Nanobody design against bovine NTF2-related export protein 1

The target was NTF2-related export protein 1 from Bos taurus, a protein involved in exporting mRNA from the nucleus.

Target sequence: ASVDFKTYVGQACRAAEEFVNVYYSTMDKRRRLLSRLYMGTATLVWNGNAVSGQESLSEFFEMLPSSEFQINVVDCQPVHDEATPSQTTVLVVICGTVKFEGNKQRDFNQNFILTAQASPSNTVWKIASDCFRFQDWAC

Starting design, a 117-residue nanobody (VHH): QLQLVESGGGLVQAGGSLRLSCTASGSVSFMGWFRQGPGKEREFVASIDLPIDITYYVDSVKGRFTISRDNAKNTLYLQMNSLKSEDTAVYYCAAMKKGTSPIRLHWGKGTRVTVSS

Predicted complex (target, then binder):
Amino acid sequence: ASVDFKTYVGQACRAAEEFVNVYYSTMDKRRRLLSRLYMGTATLVWNGNAVSGQESLSEFFEMLPSSEFQINVVDCQPVHDEATPSQTTVLVVICGTVKFEGNKQRDFNQNFILTAQASPSNTVWKIASDCFRFQDWAC
Amino acid sequence: QLQLVESGGGLVQAGGSLRLSCTASGSVSFMGWFRQGPGKEREFVASIDLPIDITYYVDSVKGRFTISRDNAKNTLYLQMNSLKSEDTAVYYCAAMKKGTSPIRLHWGKGTRVTVSS
């Protein structure tokens, strides 16, 4: 059955904003659980470092010290159905600052492609694709 | 296939120093050191994001250990100073292969460090 598109867009964007809050709280406070927010086949490009698969993501995140993220802007939109015809997906764009322990505070940009995975009890959002980059250049 | 060869482990008295080396057989973009002590889980020690030259340390080694590299030799170093008995562990090198074909982390076989009191 088809879903009303206005309702669908509104639900997807609210879900994305909630996901972003959980993501960065997990990154800062429960780092070992962060990879659970990714699909099993998810990919990450972190400042040009390519990582593929949930197990490799878990190992990669353990190579980073504790962090303090501050989110300034979140933009999101559902990806057009013709681009992802068999999956509900949302593009999320995040800008903010982060301080990793032992390092200066840095501006960053991060993008997610989120996908909804059906379950009997609820919709579960997972990251399919992730790009992260420090953006604290003078421009 | 990327291969990582570690060296420099050994027996040292508390307060002493050791320098570990890890040579990679191919291009890498992110390298680090982990350790596993007796009866403990493997833990992060230090790492470096090579393209942007950012280093990371776990709190327990900060100020005592220094990670560095020699790009000409494709080698990562861990200088370990003021060693304590709790630093006793097998130290493993880990690395991410450079490129657009993401794969899991690559691991060395480890080098044993024993700090005697």

Residues are numbered sequentially along each chain, without an antibody numbering scheme. The site on the target ran from a loop at N47 and G48, along a strand from N49 to S52, into a helix bearing S56, the acidic E55, E59 and E62, and the hydrophobic F60 and M63. It also took in L64, P65, F100 to N103, R106 and F134. All structures and binding effects here were predicted from modelled interfaces, and none was measured.

In the starting model, binder F30, F34, F44 and L105 gathered around target M63, while binder Y56 lay against target L64, P65 and F100. Binder S29 and D49 both hydrogen-bonded to target N49. Each candidate was made from, and compared with, the best design so far, called the baseline.

The first candidate combined F30L, I54E, Y56L and P102W, and it ranked worse than the starting design. It shrank the binder's aromatic residues at 30 and 56, put a charge where I54 had met target R106 and F134, and added bulk beside target S52. Lost hydrophobic contact was a plausible cause, but the candidate could not be placed reliably and no single mutation could be blamed.

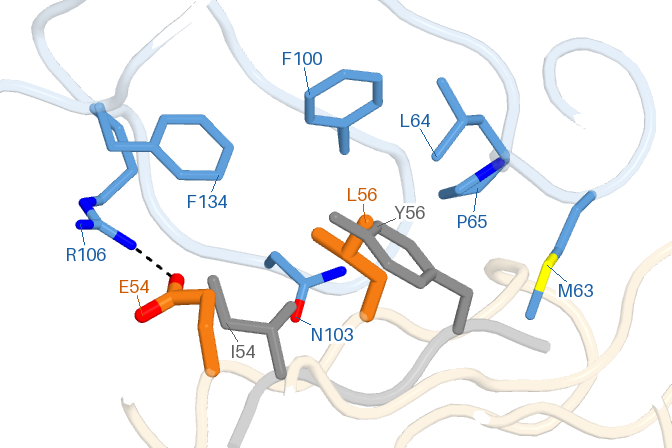
Binder Y56L and I54E near target L64, P65, F100, R106 and F134, with old side chains gray, new ones orange and target residues blue. Each close-up shows one of several predicted models, with close polar atoms joined by dashes; the discussion ignores those that don't recur across predictions.

P102S alone came out behind in the prediction. The binder's proline had rested against target S52, and the serine's position was uncertain. Serine may have offered too little nonpolar surface there, though no dependable structure confirmed this.

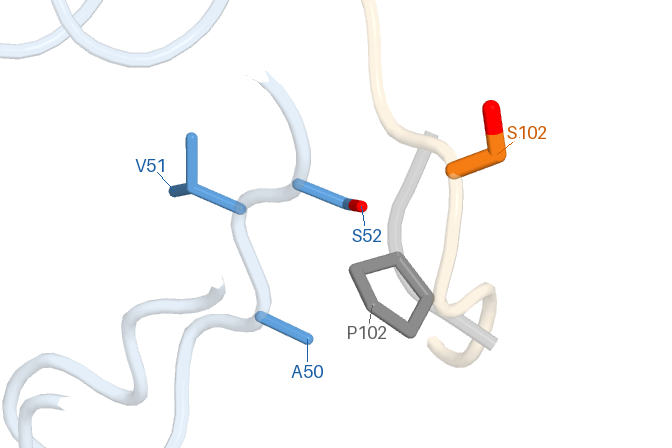
Binder P102S beside target A50, V51 and S52.

Together, M31F, Y56N, I103V and R104L were predicted to weaken binding. Binder M31, I103 and R104 had only grazed the target, whereas Y56 had covered the target's L64, P65 and F100. A small, polar asparagine would suit that patch poorly, making it the likeliest suspect, but it was not isolated and the binding mode was unresolved.

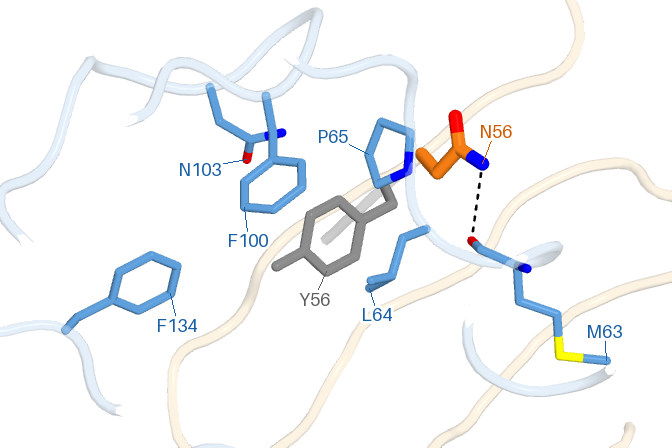
Binder Y56N with target L64, P65 and F100.

F30T ranked lower than the baseline. The binder's phenylalanine had leaned on target N49, F60 and M63. No trustworthy arrangement emerged with threonine, which was probably too short and polar to replace the ring against the helix.

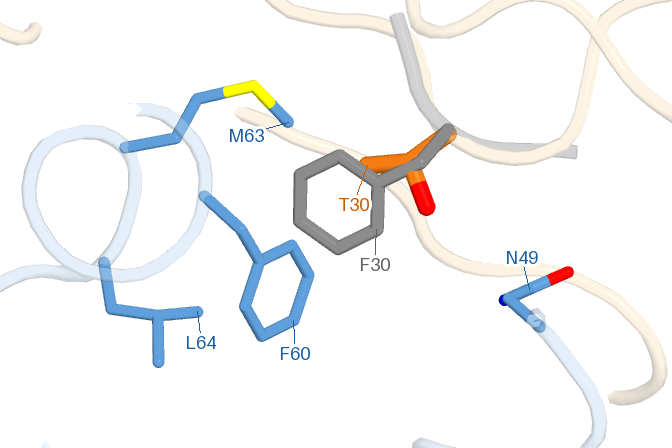
Binder F30T among target N49, F60, M63 and L64.

A candidate carrying S29A, D49E, M96L and P102T ranked about level with the baseline. It altered both binder side chains that had hydrogen-bonded to target N49, along with residues facing target A50 to S52 and F60. Its placement was uncertain, and the tie could have concealed opposing effects. The starting design remained the baseline.

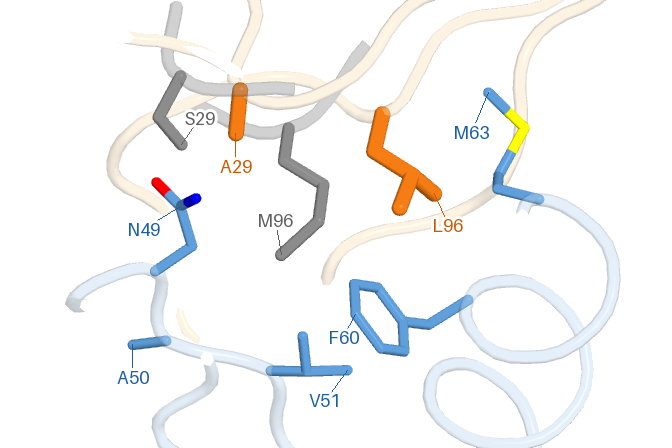
Binder M96L and S29A near target N49, A50, V51, F60 and M63.

The pair I54T and M96L came out far ahead in the prediction and became the baseline. Binder I54 had lain against target R106 and F134, and threonine instead offered R106 a hydrogen bond. Binder M96 had stretched across target N49, A50, V51 and F60, while leucine kept to the hydrophobic V51 and F60. Elsewhere, binder I103 gained a backbone-to-backbone hydrogen bond with target S52, and binder W107 a hydrogen bond to target E59. The more compact leucine may have let the neighbouring loop settle against the strand, but the two mutations shared the credit.

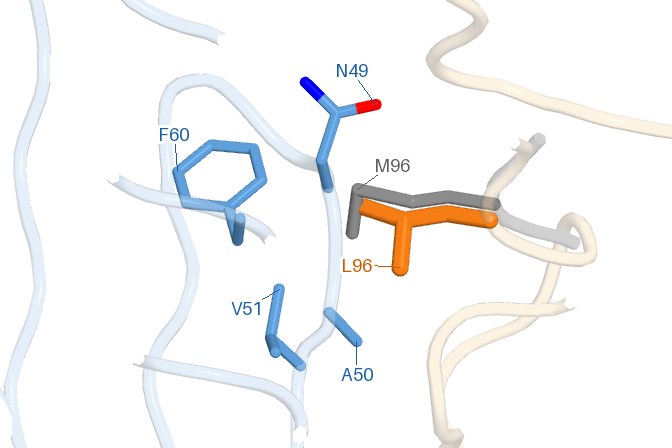
Binder M96L against target N49, A50, V51 and F60.

Adding P51L was predicted to strengthen binding greatly, and it too was carried forward. The binder's proline had scarcely reached target N47 and N49, whereas leucine fitted against target G48 and N49. Glycine leaves its backbone exposed, and the longer side chain probably helped by covering that surface. Removing proline's backbone constraint may also have contributed.

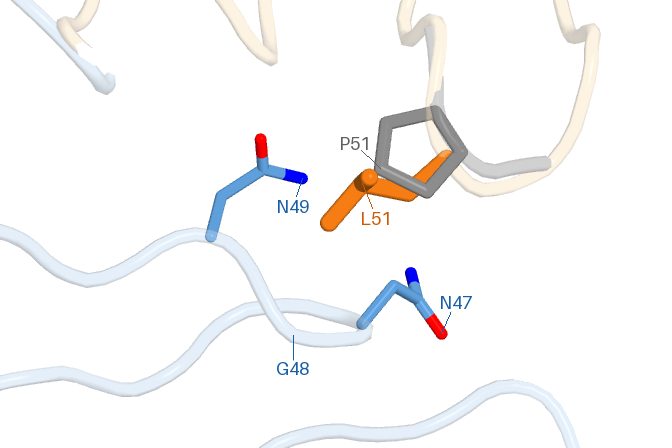
Binder P51L beside target N47, G48 and N49.

With D49E and P102T, the design ranked far worse. Binder E49 hydrogen-bonded to target W46 and N47 in place of N49, while binder T102 stayed against target S52. Binder L51 lost its contact with target N49, and binder T55 and Y56 lost theirs with target N103. New interactions from binder R104 to target E55 and S56 evidently did not compensate. The longer acid appeared to have shifted the surrounding interface.

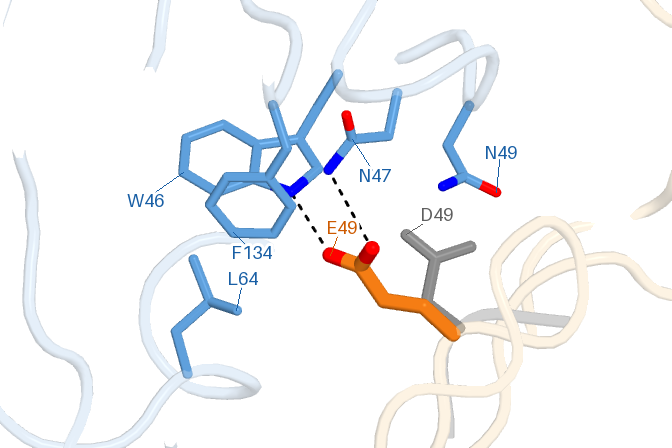
Binder D49E with target W46, N47 and N49.

D49Q by itself also fell far behind in the prediction. No reliable complex showed what replaced the aspartate's hydrogen bond to target N49. Glutamine and glutamate are both one carbon longer than aspartate, so this result and the preceding one suggested that reach mattered at binder position 49, whether or not the charge was kept.

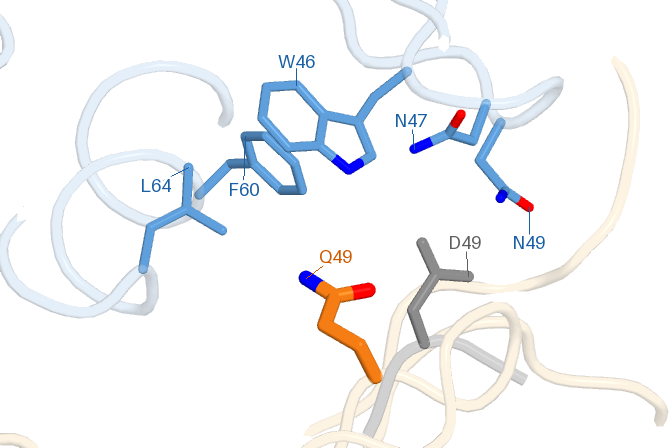
Binder D49Q near target W46, N47, N49, F60 and L64.

L105Q was expected to hurt binding. Like leucine, the binder's glutamine lay against target E59 and M63, and the residue added hydrogen bonds to target S56 and the backbone of F60. Binder D59 also gained a hydrogen bond to target E101, and binder R104 a salt bridge to target E55. These contacts did not explain the decline, although partly burying a polar amide beside target M63 may have carried a cost.

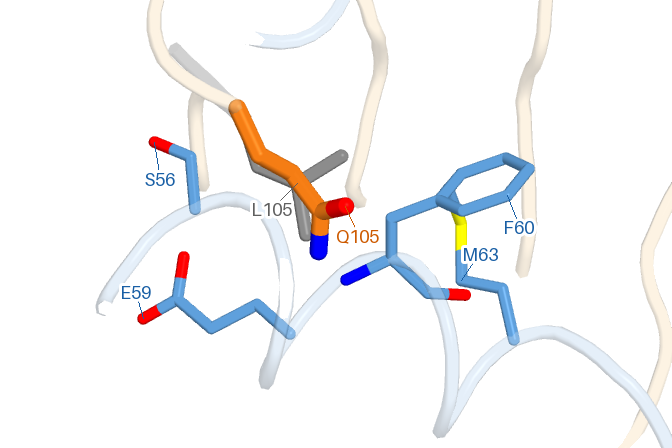
Binder L105Q along target S56, E59, F60 and M63.

On its own, P102T left the ranking essentially unchanged and was not kept. Threonine only brushed target S52. Binder I103 traded its backbone hydrogen bond with target S52 for one with S56, and binder L96 moved from target V51 to M63, in what seemed an even exchange. This pointed to D49E as the main liability in the earlier pairing with P102T. In the still earlier tie that included D49E, another mutation may have masked its cost.

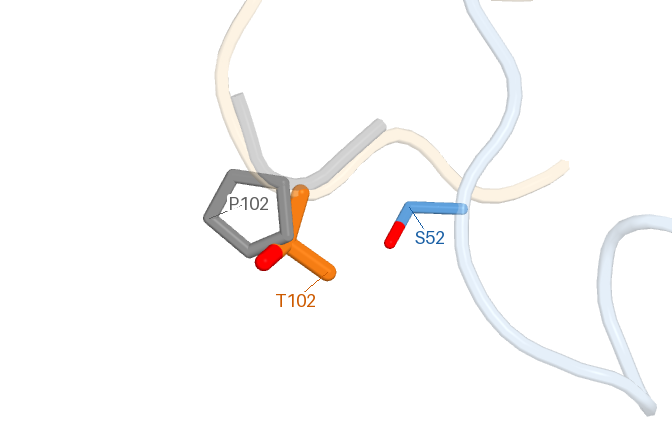
Binder P102T next to target S52.

Combining P102T with L105R ranked lower than the baseline. The binder's arginine kept contact with target E59 and M63, hydrogen-bonded to E59 and formed a salt bridge with E62, while the backbone of binder T102 bonded to target S56. However, binder F30, L96 and I103 lost contacts with target N49, V51 and S52, respectively. Since P102T alone had been neutral, the arginine appeared unfavourable in this setting despite its complementary charge.

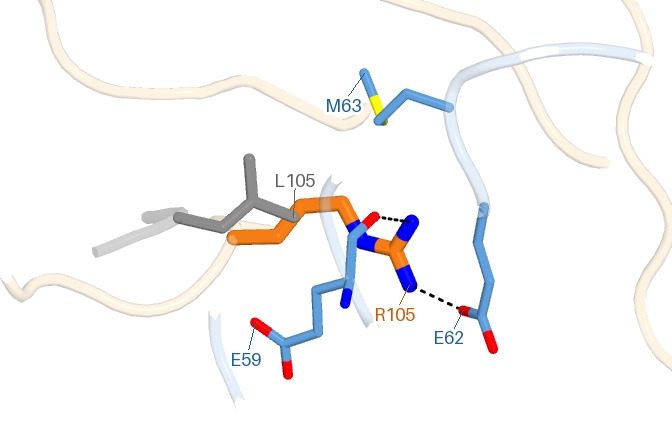
Binder L105R facing target E59, E62 and M63.

The set F30D, I52Y, Y56F and L105K was predicted to weaken binding sharply. It put charges at two binder positions that had touched target M63, enlarged the residue beside target N47 and F134, and removed the hydroxyl of binder Y56. Aspartate facing target F60 and M63 looked especially costly, in keeping with F30T, but the complex was too uncertain to separate the effects.

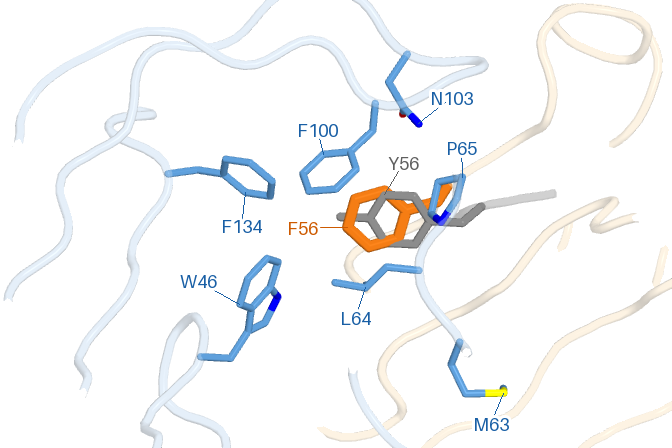
Binder Y56F near target L64, P65, F100 and N103.

S29A, P102T, I103L and L105R together ranked higher and were adopted. Binder A29 gave up the serine's hydrogen bond to target N49. Binder T102 hydrogen-bonded to target S56 and the backbone of S52, and binder R105 again met target E59 and formed a salt bridge with E62. Where binder I103 had touched target A50 and bonded to S52, leucine lay against target V51 and bonded through its backbone to S56. Because P102T with L105R had ranked lower, S29A, I103L or both made the difference. One plausible reading was that binder L103 covered target V51 as binder L96 moved off it.

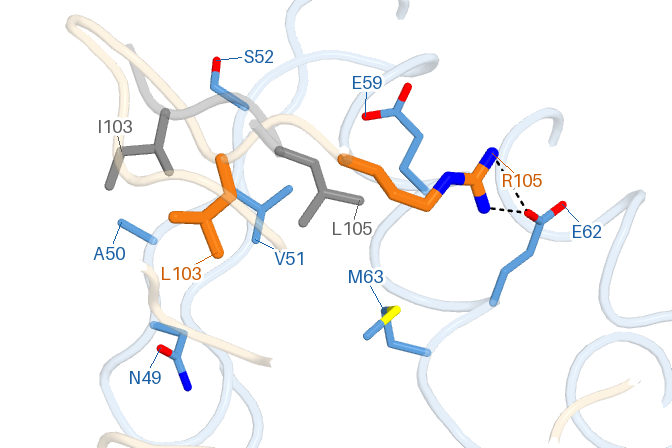
Binder I103L and L105R with target A50, V51, S52, E59, E62 and M63.

That candidate was the best overall and ranked far above the start, carrying S29A, P51L, I54T, M96L, P102T, I103L and L105R. Its interface was predicted with confidence.

Final sequence: QLQLVESGGGLVQAGGSLRLSCTASGSVAFMGWFRQGPGKEREFVASIDLLIDTTYYVDSVKGRFTISRDNAKNTLYLQMNSLKSEDTAVYYCAALKKGTSTLRRHWGKGTRVTVSS

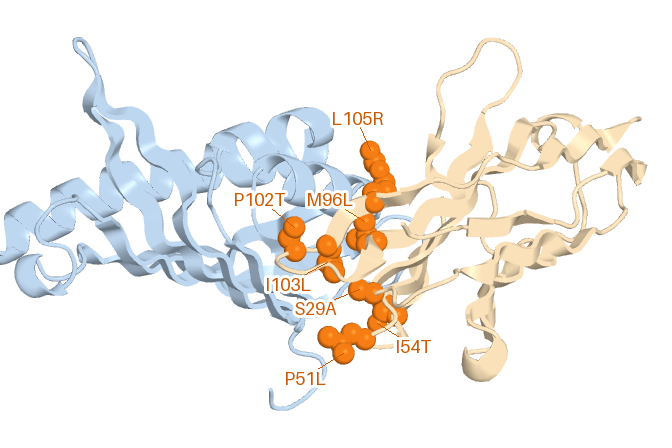
The whole final complex, with the target pale blue, the binder pale orange and side chains that differ from the start as orange spheres.

The predictions favored a binder that covered the target's F60, M63, L64, P65 and F100 with hydrophobic side chains: aromatics at binder positions 30, 34, 44 and 56, and leucine at 96. Around target G48 and N49, they favored a short aspartate at binder position 49 and leucine at 51, the only mutation to give a large predicted gain alone. Threonine at binder position 54 was favored alongside L96, although its hydrogen bond to target R106 was absent from the final model.

Along the target's strand and acidic helix, the predictions favored binder T102, L103 and R105 as a group with A29, while binder R104 paired with target E55 and E59. They disfavored small polar or charged replacements for binder F30, longer side chains at 49, serine at 102, and glutamine at 105 or arginine there without its accompanying mutations. Candidates that removed the ring at binder position 56 also ranked lower, though always with other changes. Extra hydrogen bonds and salt bridges were not enough by themselves to improve predicted binding.